How can a small helical protein grip a surface where greasy side chains lie among charged ones? Covering nonpolar groups frees ordered water, but a polar group that loses its water needs a new partner. That is the problem posed by this target, an N-acetylmuramidase domain-containing protein from Cytophagales. Every structure and binding outcome here is a computed prediction, with no affinity measurement behind it.

The target sequence: MPTSLTLADYQQAAKNLRTEVAVIKAVTEVESGGQGFLPNGRVVIRFEPHLFHRYTQGQFDASHPQISFKNLRAGYPTGVLHSWQLYDEAKALNLQAARMATSFGLFQILGSNWPDCGCKSLSEFITRMSRSEAEQLNLFCNLITNWGLDDELREHQWARFARMYNGKDFKLMKYDIKLSNAYKKFSS

The starting binder, 68 residues long: GRQATPFELSVLRQVNALVRAHRAAVAAGMDPETARARLLRGLAELRERNRDNPEFVELHDFLAEPFQ

Here is the predicted structure of the unmutated complex.
Amino acid sequence: MPTSLTLADYQQAAKNLRTEVAVIKAVTEVESGGQGFLPNGRVVIRFEPHLFHRYTQGQFDASHPQISFKNLRAGYPTGVLHSWQLYDEAKALNLQAARMATSFGLFQILGSNWPDCGCKSLSEFITRMSRSEAEQLNLFCNLITNWGLDDELREHQWARFARMYNGKDFKLMKYDIKLSNAYKKFSS
Amino acid sequence: GRQATPFELSVLRQVNALVRAHRAAVAAGMDPETARARLLRGLAELRERNRDNPEFVELHDFLAEPFQ
């Protein structure tokens, strides 16, 4: 399976969001982890134990402290393979909670956001995330549209976009500056 | 990166409802100065209704700043 989006994929996303191809390329470079799939064909994920705790109301904290804990601390997965190990264990305990507590694919969309991606079910979200990077980009575009962040992208309001997509620490991580620089690179 | 919470999305949607209404009014021919005054009044009223929620006010002010 190809790990890179094609020019046609970028063009379709730009059409869907009514913006420039350079905007799509900039957002993809800055917000993406570079790959949507591992070499073994599994989706790139990040499992979040504090969300699994939240979605299971702490039911598994005592029995499975590696996959379920209330507070952010050391013990988070240290890579995608570690995330898969914990995610597989979490799925055996509560499939829906495990999926909702996990970020998926090229843009690391949290599973609990499946309705805003335009999916009819969490299962549909998982199926599409597992199909191709082009599908992952489409889900991202749907999320951006449903959140109203397509306006920010069209107007190059990088700080507003990053505040909402990356969170309140976006300045510390320089997401707005990275987006601006990437856009200049791709629009030349 | 941590994606927006339901609370943060609620604040965004309320601010963007005012911005989108503003853009629609300008596109429909409203005088730009009148439309801007209406937008600023709407943003101020939204802020005032939520003055006792510091997280709301902080995010509101951040999101509204480009239109001030």
């Amino acid at each position: 399976m190809p790990t890179s989006l094609t020019l046609a994929d970028y063009q379709q996303a730009a059409k869907n969001l009514r913006t420039e191809v350079a905007v799509i390329k900039a957002v993809t470079e800055v917000e993406s982890g570079g790959q949507g799939f591992l070499p073994n064909g599994r989706v790139v994920i990040r499992f979040e134990p504090h969300l699994f705790h939240r979605y299971t109301q702490g039911q598994f904290d005592a029995s499975h402290p590696q996959i379920s804990f209330k507070n952010l601390r050391a013990g988070y997965p240290t890579g995608v393979l570690h995330s898969w190990q914990l995610y597989d264990e979490a799925k055996a305990l509560n499939l829906q909670a495990a999926r909702m507590a996990t970020s998926f694919g090229l843009f690391q969309i949290l599973g609990s956001n499946w309705p805003d991606c335009g999916c009819k079910s969490l299962s549909e979200f998982i199926t599409r995330m597992s199909r191709s990077e082009a599908e992952q980009l489409n889900l991202f575009c749907n999320l951006i549209t449903n959140w109203g962040l397509d306006d920010e992208l069209r107007e190059h309001q990088w700080a507003r976009f990053a505040r909402m997509y990356n969170g309140k620490d976006f300045k510390l991580m320089k997401y707005d500056i990275k987006l601006s620089n990437a856009y200049k690179k791709f629009s030349s | 990166g941590r994606q927006a919470t339901p609370f943060e999305l609620s604040v965004l949607r309320q601010v963007n409802a005012l911005v989108r209404a503003h853009r629609a009014a300008v596109a429909a021919g409203m005088d730009p100065e009148t439309a801007r005054a209406r937008l600023l009044r709407g943003l101020a009223e939204l802020r005032e209704r939520n003055r006792d929620n510091p997280e709301f006010v902080e995010l509101h002010d951040f999101l509204a700043e480009p239109f001030q």

Each step changes the parent sequence, meaning the best design so far, and is compared with it. The starting binder has no reliably modelled position on the target.

What happens when the binder's glutamate 8 goes to proline and arginine 23 to leucine, both in helix 1, along with leucine 59 to tryptophan in helix 3? The variant is predicted to bind worse. Proline can disrupt a helix, but with neither design reliably placed, no contact explains the result.

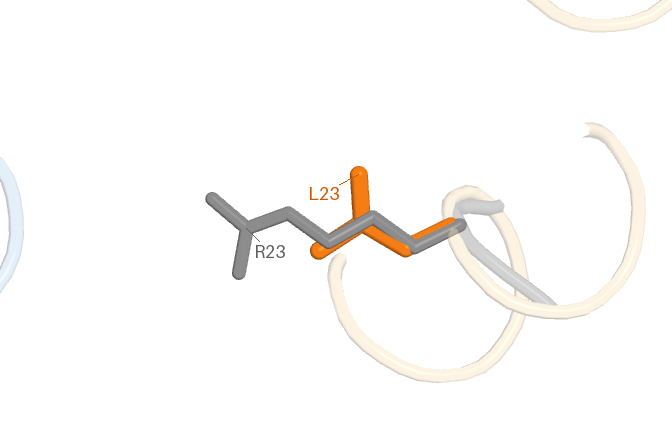
Arginine 23 to leucine, with no target residue near enough to draw; close-ups show old side chains in gray, new ones in orange and target residues in blue. Dashes in these pictures mark polar contacts in a single prediction; only those that persist from model to model count as bonds in the text.

What about leucine 59 to serine alone? Predicted binding is reduced. Serine removes nonpolar bulk from helix 3 and is less suited to helices, though the placement is too uncertain to say whether either matters.

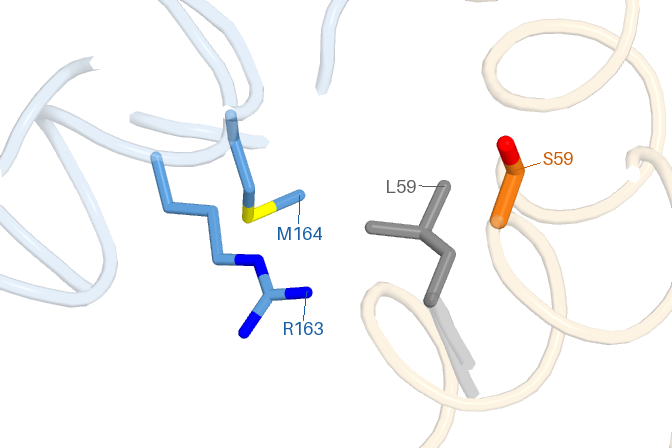
Leucine 59 to serine, beside the target's Arg163 and Met164.

How does glutamate 8 to tryptophan fare? This change is predicted to impair binding. Helix 1 trades a negative charge for a large aromatic ring, and there is still no trustworthy interface to interpret.

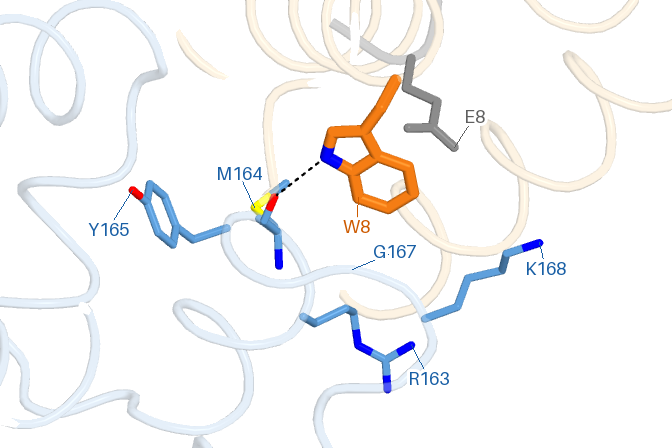
Glutamate 8 to tryptophan, with target residues including Arg163, Met164 and Tyr165.

Suppose leucine 9 goes to lysine in helix 1, and phenylalanine 62 to isoleucine in helix 3? The pair is predicted to bind worse. One position gains a charge and the other loses a ring, but their effects cannot be separated, and the binder remains unplaced.

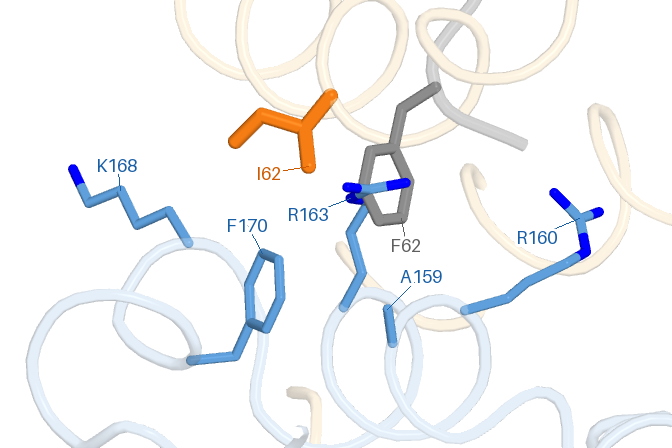
Phenylalanine 62 to isoleucine, near target residues including Ala159, Arg160, Arg163 and Phe170.

What comes of leucine 12 to methionine, in helix 1? Predicted binding is reduced. Methionine is similarly nonpolar, though unbranched and more flexible; without a dependable complex, the reason stays open.

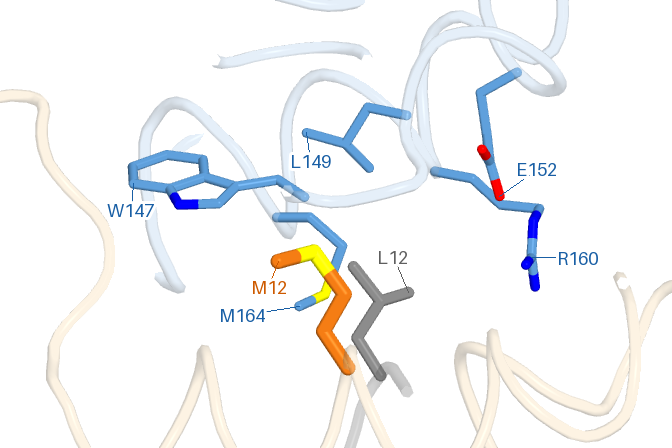
Leucine 12 to methionine, with target residues including Trp147, Leu149 and Met164.

And leucine 9 to phenylalanine, paired with phenylalanine 67 to glutamate? This step is predicted to impair binding. Helix 1 gains a ring while helix 3 swaps one for an acid, again with no credible contacts to compare. The starting binder remains the parent sequence.

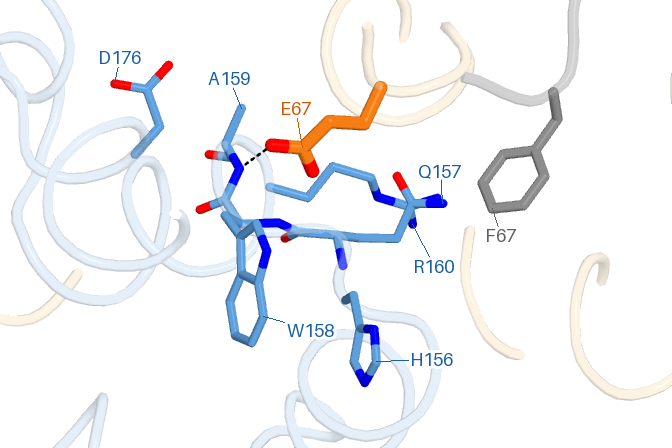
Phenylalanine 67 to glutamate, near target residues including Trp158, Ala159 and Arg160.

What follows from arginine 2 to proline in the opening loop, with asparagine 16 to glutamine and arginine 23 to alanine in helix 1? The design is predicted to bind far better, and all three changes enter the parent sequence. The binder now has a well-defined position. Its Pro2 nestles against the target's Ile109, Leu143, Trp147 and Tyr165, a largely nonpolar patch that plausibly suits a compact ring better than a charged arginine. Its Gln16 hydrogen-bonds to the backbone of target Gly148, while Ala23 makes no lasting contact. Since the changes arrive together, none can take the credit alone.

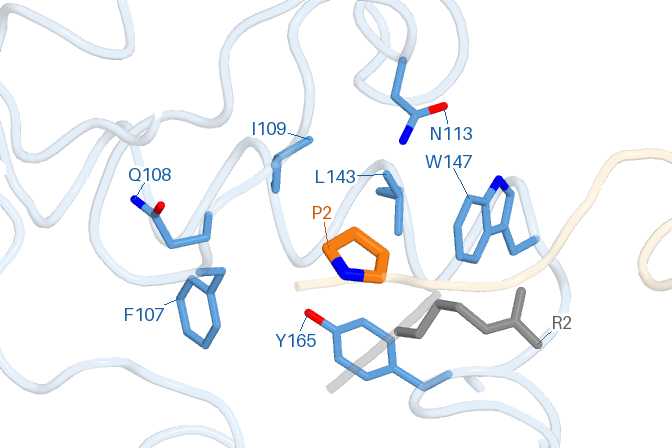
Arginine 2 to proline, among target residues including Ile109, Leu143, Trp147 and Tyr165.

What does phenylalanine 67 to tyrosine do at the end of helix 3? Predicted binding is improved, and Tyr67 is carried forward. The binder's Phe67 has no persistent contact with the target, whereas Tyr67 rests against target Arg160. A ring with a hydroxyl may be more at home beside this charged side chain.

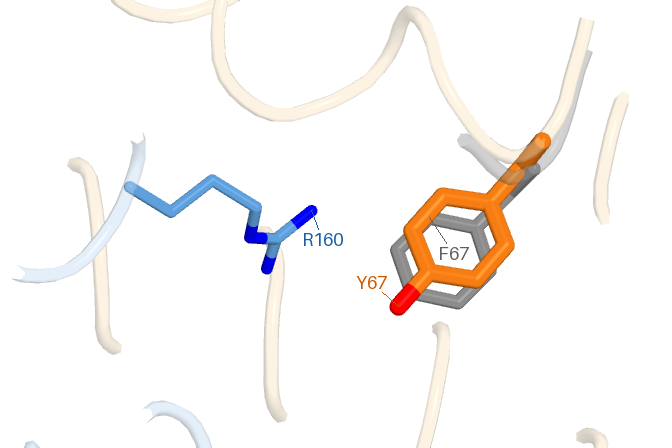
Phenylalanine 67 to tyrosine, beside the target's Arg160.

How about phenylalanine 62 to tryptophan, in the same helix? The variant is predicted to bind far worse. The binder's Phe62 fits against the target's Ala159, Arg160, Arg163 and Phe170; with tryptophan, the whole placement becomes uncertain. The larger ring system probably exceeds the space available.

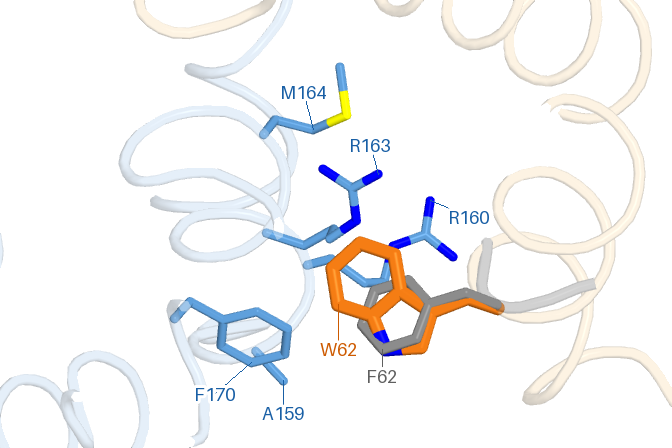
Phenylalanine 62 to tryptophan, overlaid on the parent complex near the target's Ala159, Arg160, Arg163, Met164 and Phe170.

What if leucine 9 goes to tryptophan, arginine 20 to leucine and leucine 59 to valine? Predicted binding is sharply reduced. In the parent sequence, Leu9 touches target Trp147, Arg20 forms a salt bridge with target Asp151, and Leu59 lies against target Arg163 and Met164. The variant has no dependable placement. Crowding at position 9, the lost charge at 20 or shorter reach at 59 could each contribute.

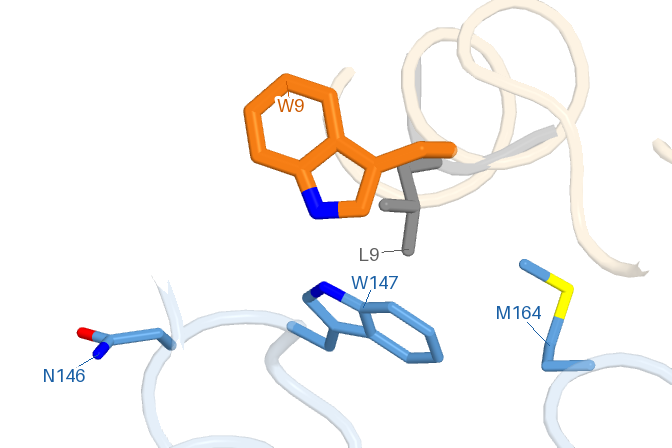
Leucine 9 to tryptophan, overlaid on the parent complex by the target's Asn146, Trp147 and Met164.

Where do proline 2 to glutamate, glutamine 3 to threonine and arginine 20 to asparagine lead? Together they are predicted to impair binding severely, and the defined interface disappears. Glutamate would bring a charge to the nonpolar patch that Pro2 covers, and neutral asparagine cannot keep the salt bridge to target Asp151. The parent's Gln3 touches target Asn166 and shares a backbone-to-backbone hydrogen bond with target Tyr165, which a branched threonine might disturb. The individual costs are unknown.

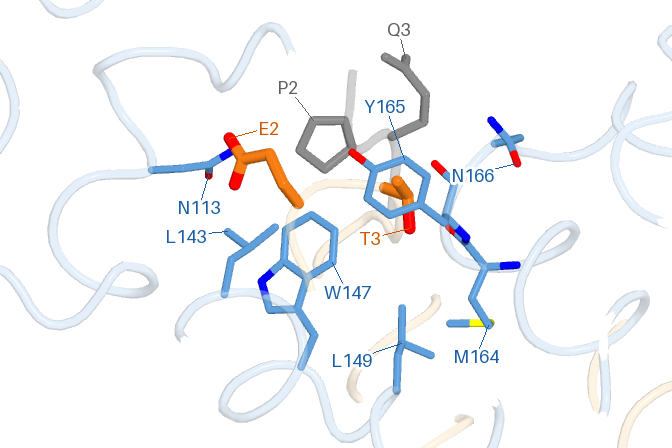
Proline 2 to glutamate and glutamine 3 to threonine, overlaid on the parent complex near target residues including Trp147, Tyr165 and Asn166.

What is the effect of proline 2 to histidine with glutamine 16 to asparagine? This design is predicted to bind much worse, and its position is no longer clear. Histidine is more polar than proline and leaves the loop freer to move, while asparagine may be too short to reach the backbone of target Gly148. Either could be responsible.

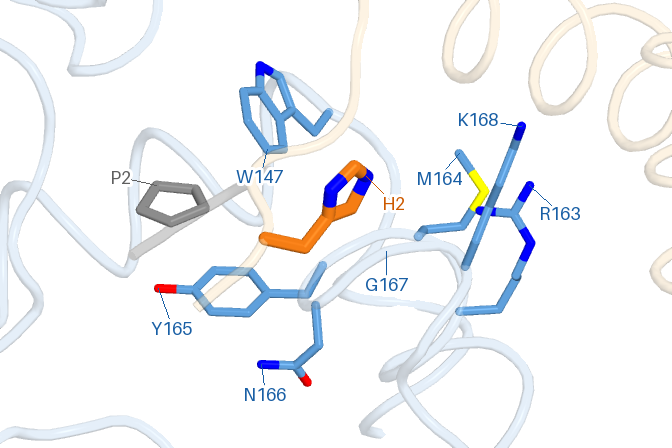
Proline 2 to histidine, overlaid on the parent complex with target residues including Trp147, Met164 and Tyr165.

How does the binder respond to proline 2 to arginine, glutamate 8 to threonine and tyrosine 67 to phenylalanine? Predicted binding is greatly reduced, with no reliable complex left. The changes remove the proline from its patch, the acid that pairs with target Arg163, and the tyrosine beside target Arg160. An earlier parent sequence holds its position with Phe67, so suspicion falls mainly on the other two.

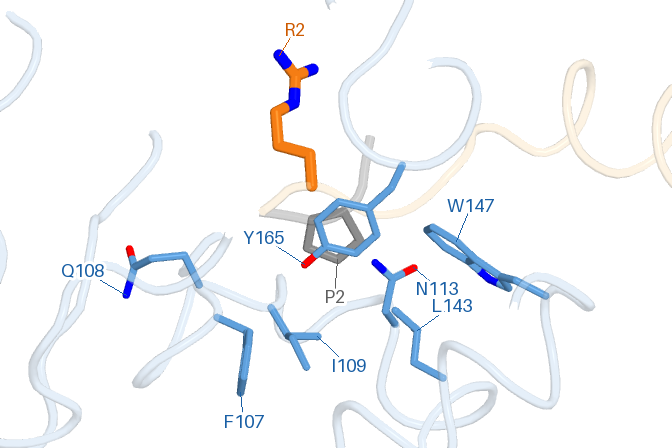
Proline 2 to arginine, overlaid on the parent complex among target residues including Ile109, Leu143, Trp147 and Tyr165.

What about arginine 13 to tyrosine, in helix 1? The change is predicted to impair binding, so Arg13 stays. Both residues hydrogen-bond to the backbone of target Asn146, and tyrosine also leans on target Trp147. The contacts do not explain the outcome, a reminder that touching more of the target need not help.

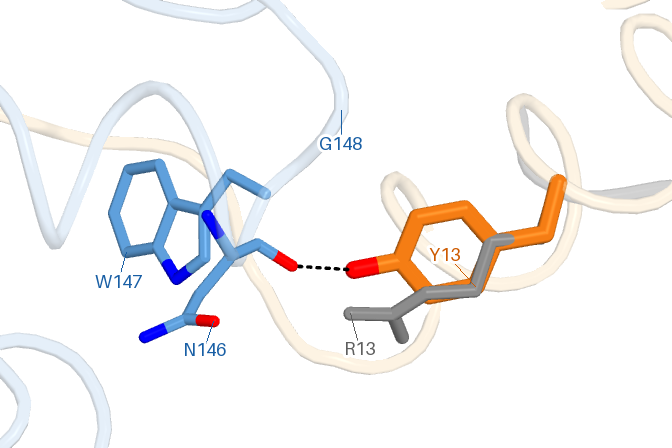
Arginine 13 to tyrosine, beside the target's Asn146, Trp147 and Gly148.

What results from glutamine 16 to lysine in helix 1, with proline 66 to serine in helix 3? The design is predicted to bind better, and both changes are kept. The binder's Lys16 preserves the hydrogen bond to the backbone of target Gly148 and adds salt bridges to target Asp151 and Glu152. Where Pro66 simply rests against target Arg160, Ser66 hydrogen-bonds to it through both backbone and side chain. Elsewhere, binder Arg13 loses its bond to target Asn146, and binder Leu63 its backbone bond to target Arg160. The new polar pairings seem to outweigh those losses, though neither change is tested alone.

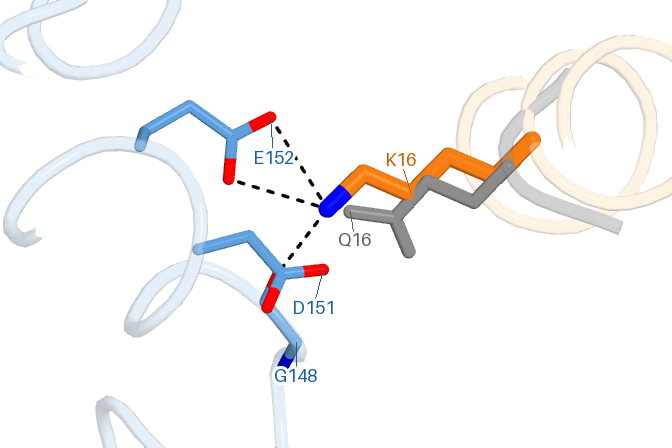
Glutamine 16 to lysine, with the target's Gly148, Asp151 and Glu152.

That design is the best overall, carrying Pro2, Lys16, Ala23, Ser66 and Tyr67. It has a confidently modelled interface and is predicted to bind far better than the starting binder.

Its sequence: GPQATPFELSVLRQVKALVRAHAAAVAAGMDPETARARLLRGLAELRERNRDNPEFVELHDFLAESYQ

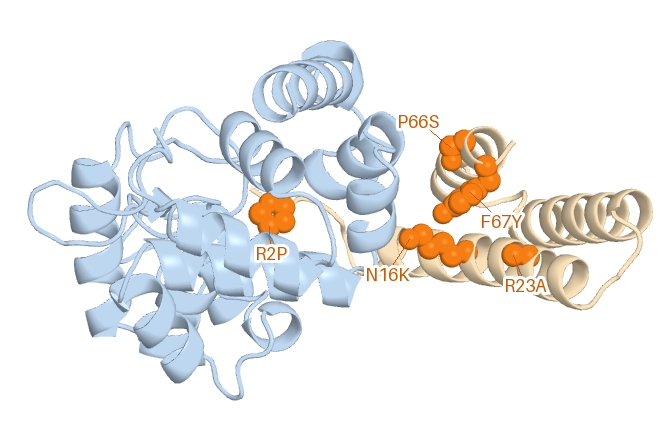
The final complex, with the target pale blue, the binder pale orange and side chains that differ from the start as orange spheres.

So what does this target want? The predictions favor a compact, nonpolar proline at binder position 2, against the target's Ile109, Leu143, Trp147 and Tyr165, followed by Gln3 and Ala4 pairing their backbones with target Tyr165 and Met164. Along helix 1, they favor leucines at 9 and 12 to cover target Trp147 and Met164, and complementary charges: Glu8 for target Arg163, Lys16 for target Asp151 and Glu152, and Arg20 for target Asp151. In helix 3, the favored arrangement has Leu59, Phe62 and Leu63 lying along the target's stretch from Ala159 to Met164, with Ser66 and Tyr67 hydrogen-bonding to target Arg160.

The clearest things to avoid, on these predictions, are tryptophan at binder position 62 and tyrosine at 13. Charged or polar replacements for Pro2, and removal of the charge at 8 or 20, also look unfavorable, although that evidence comes mostly from changes made in combination.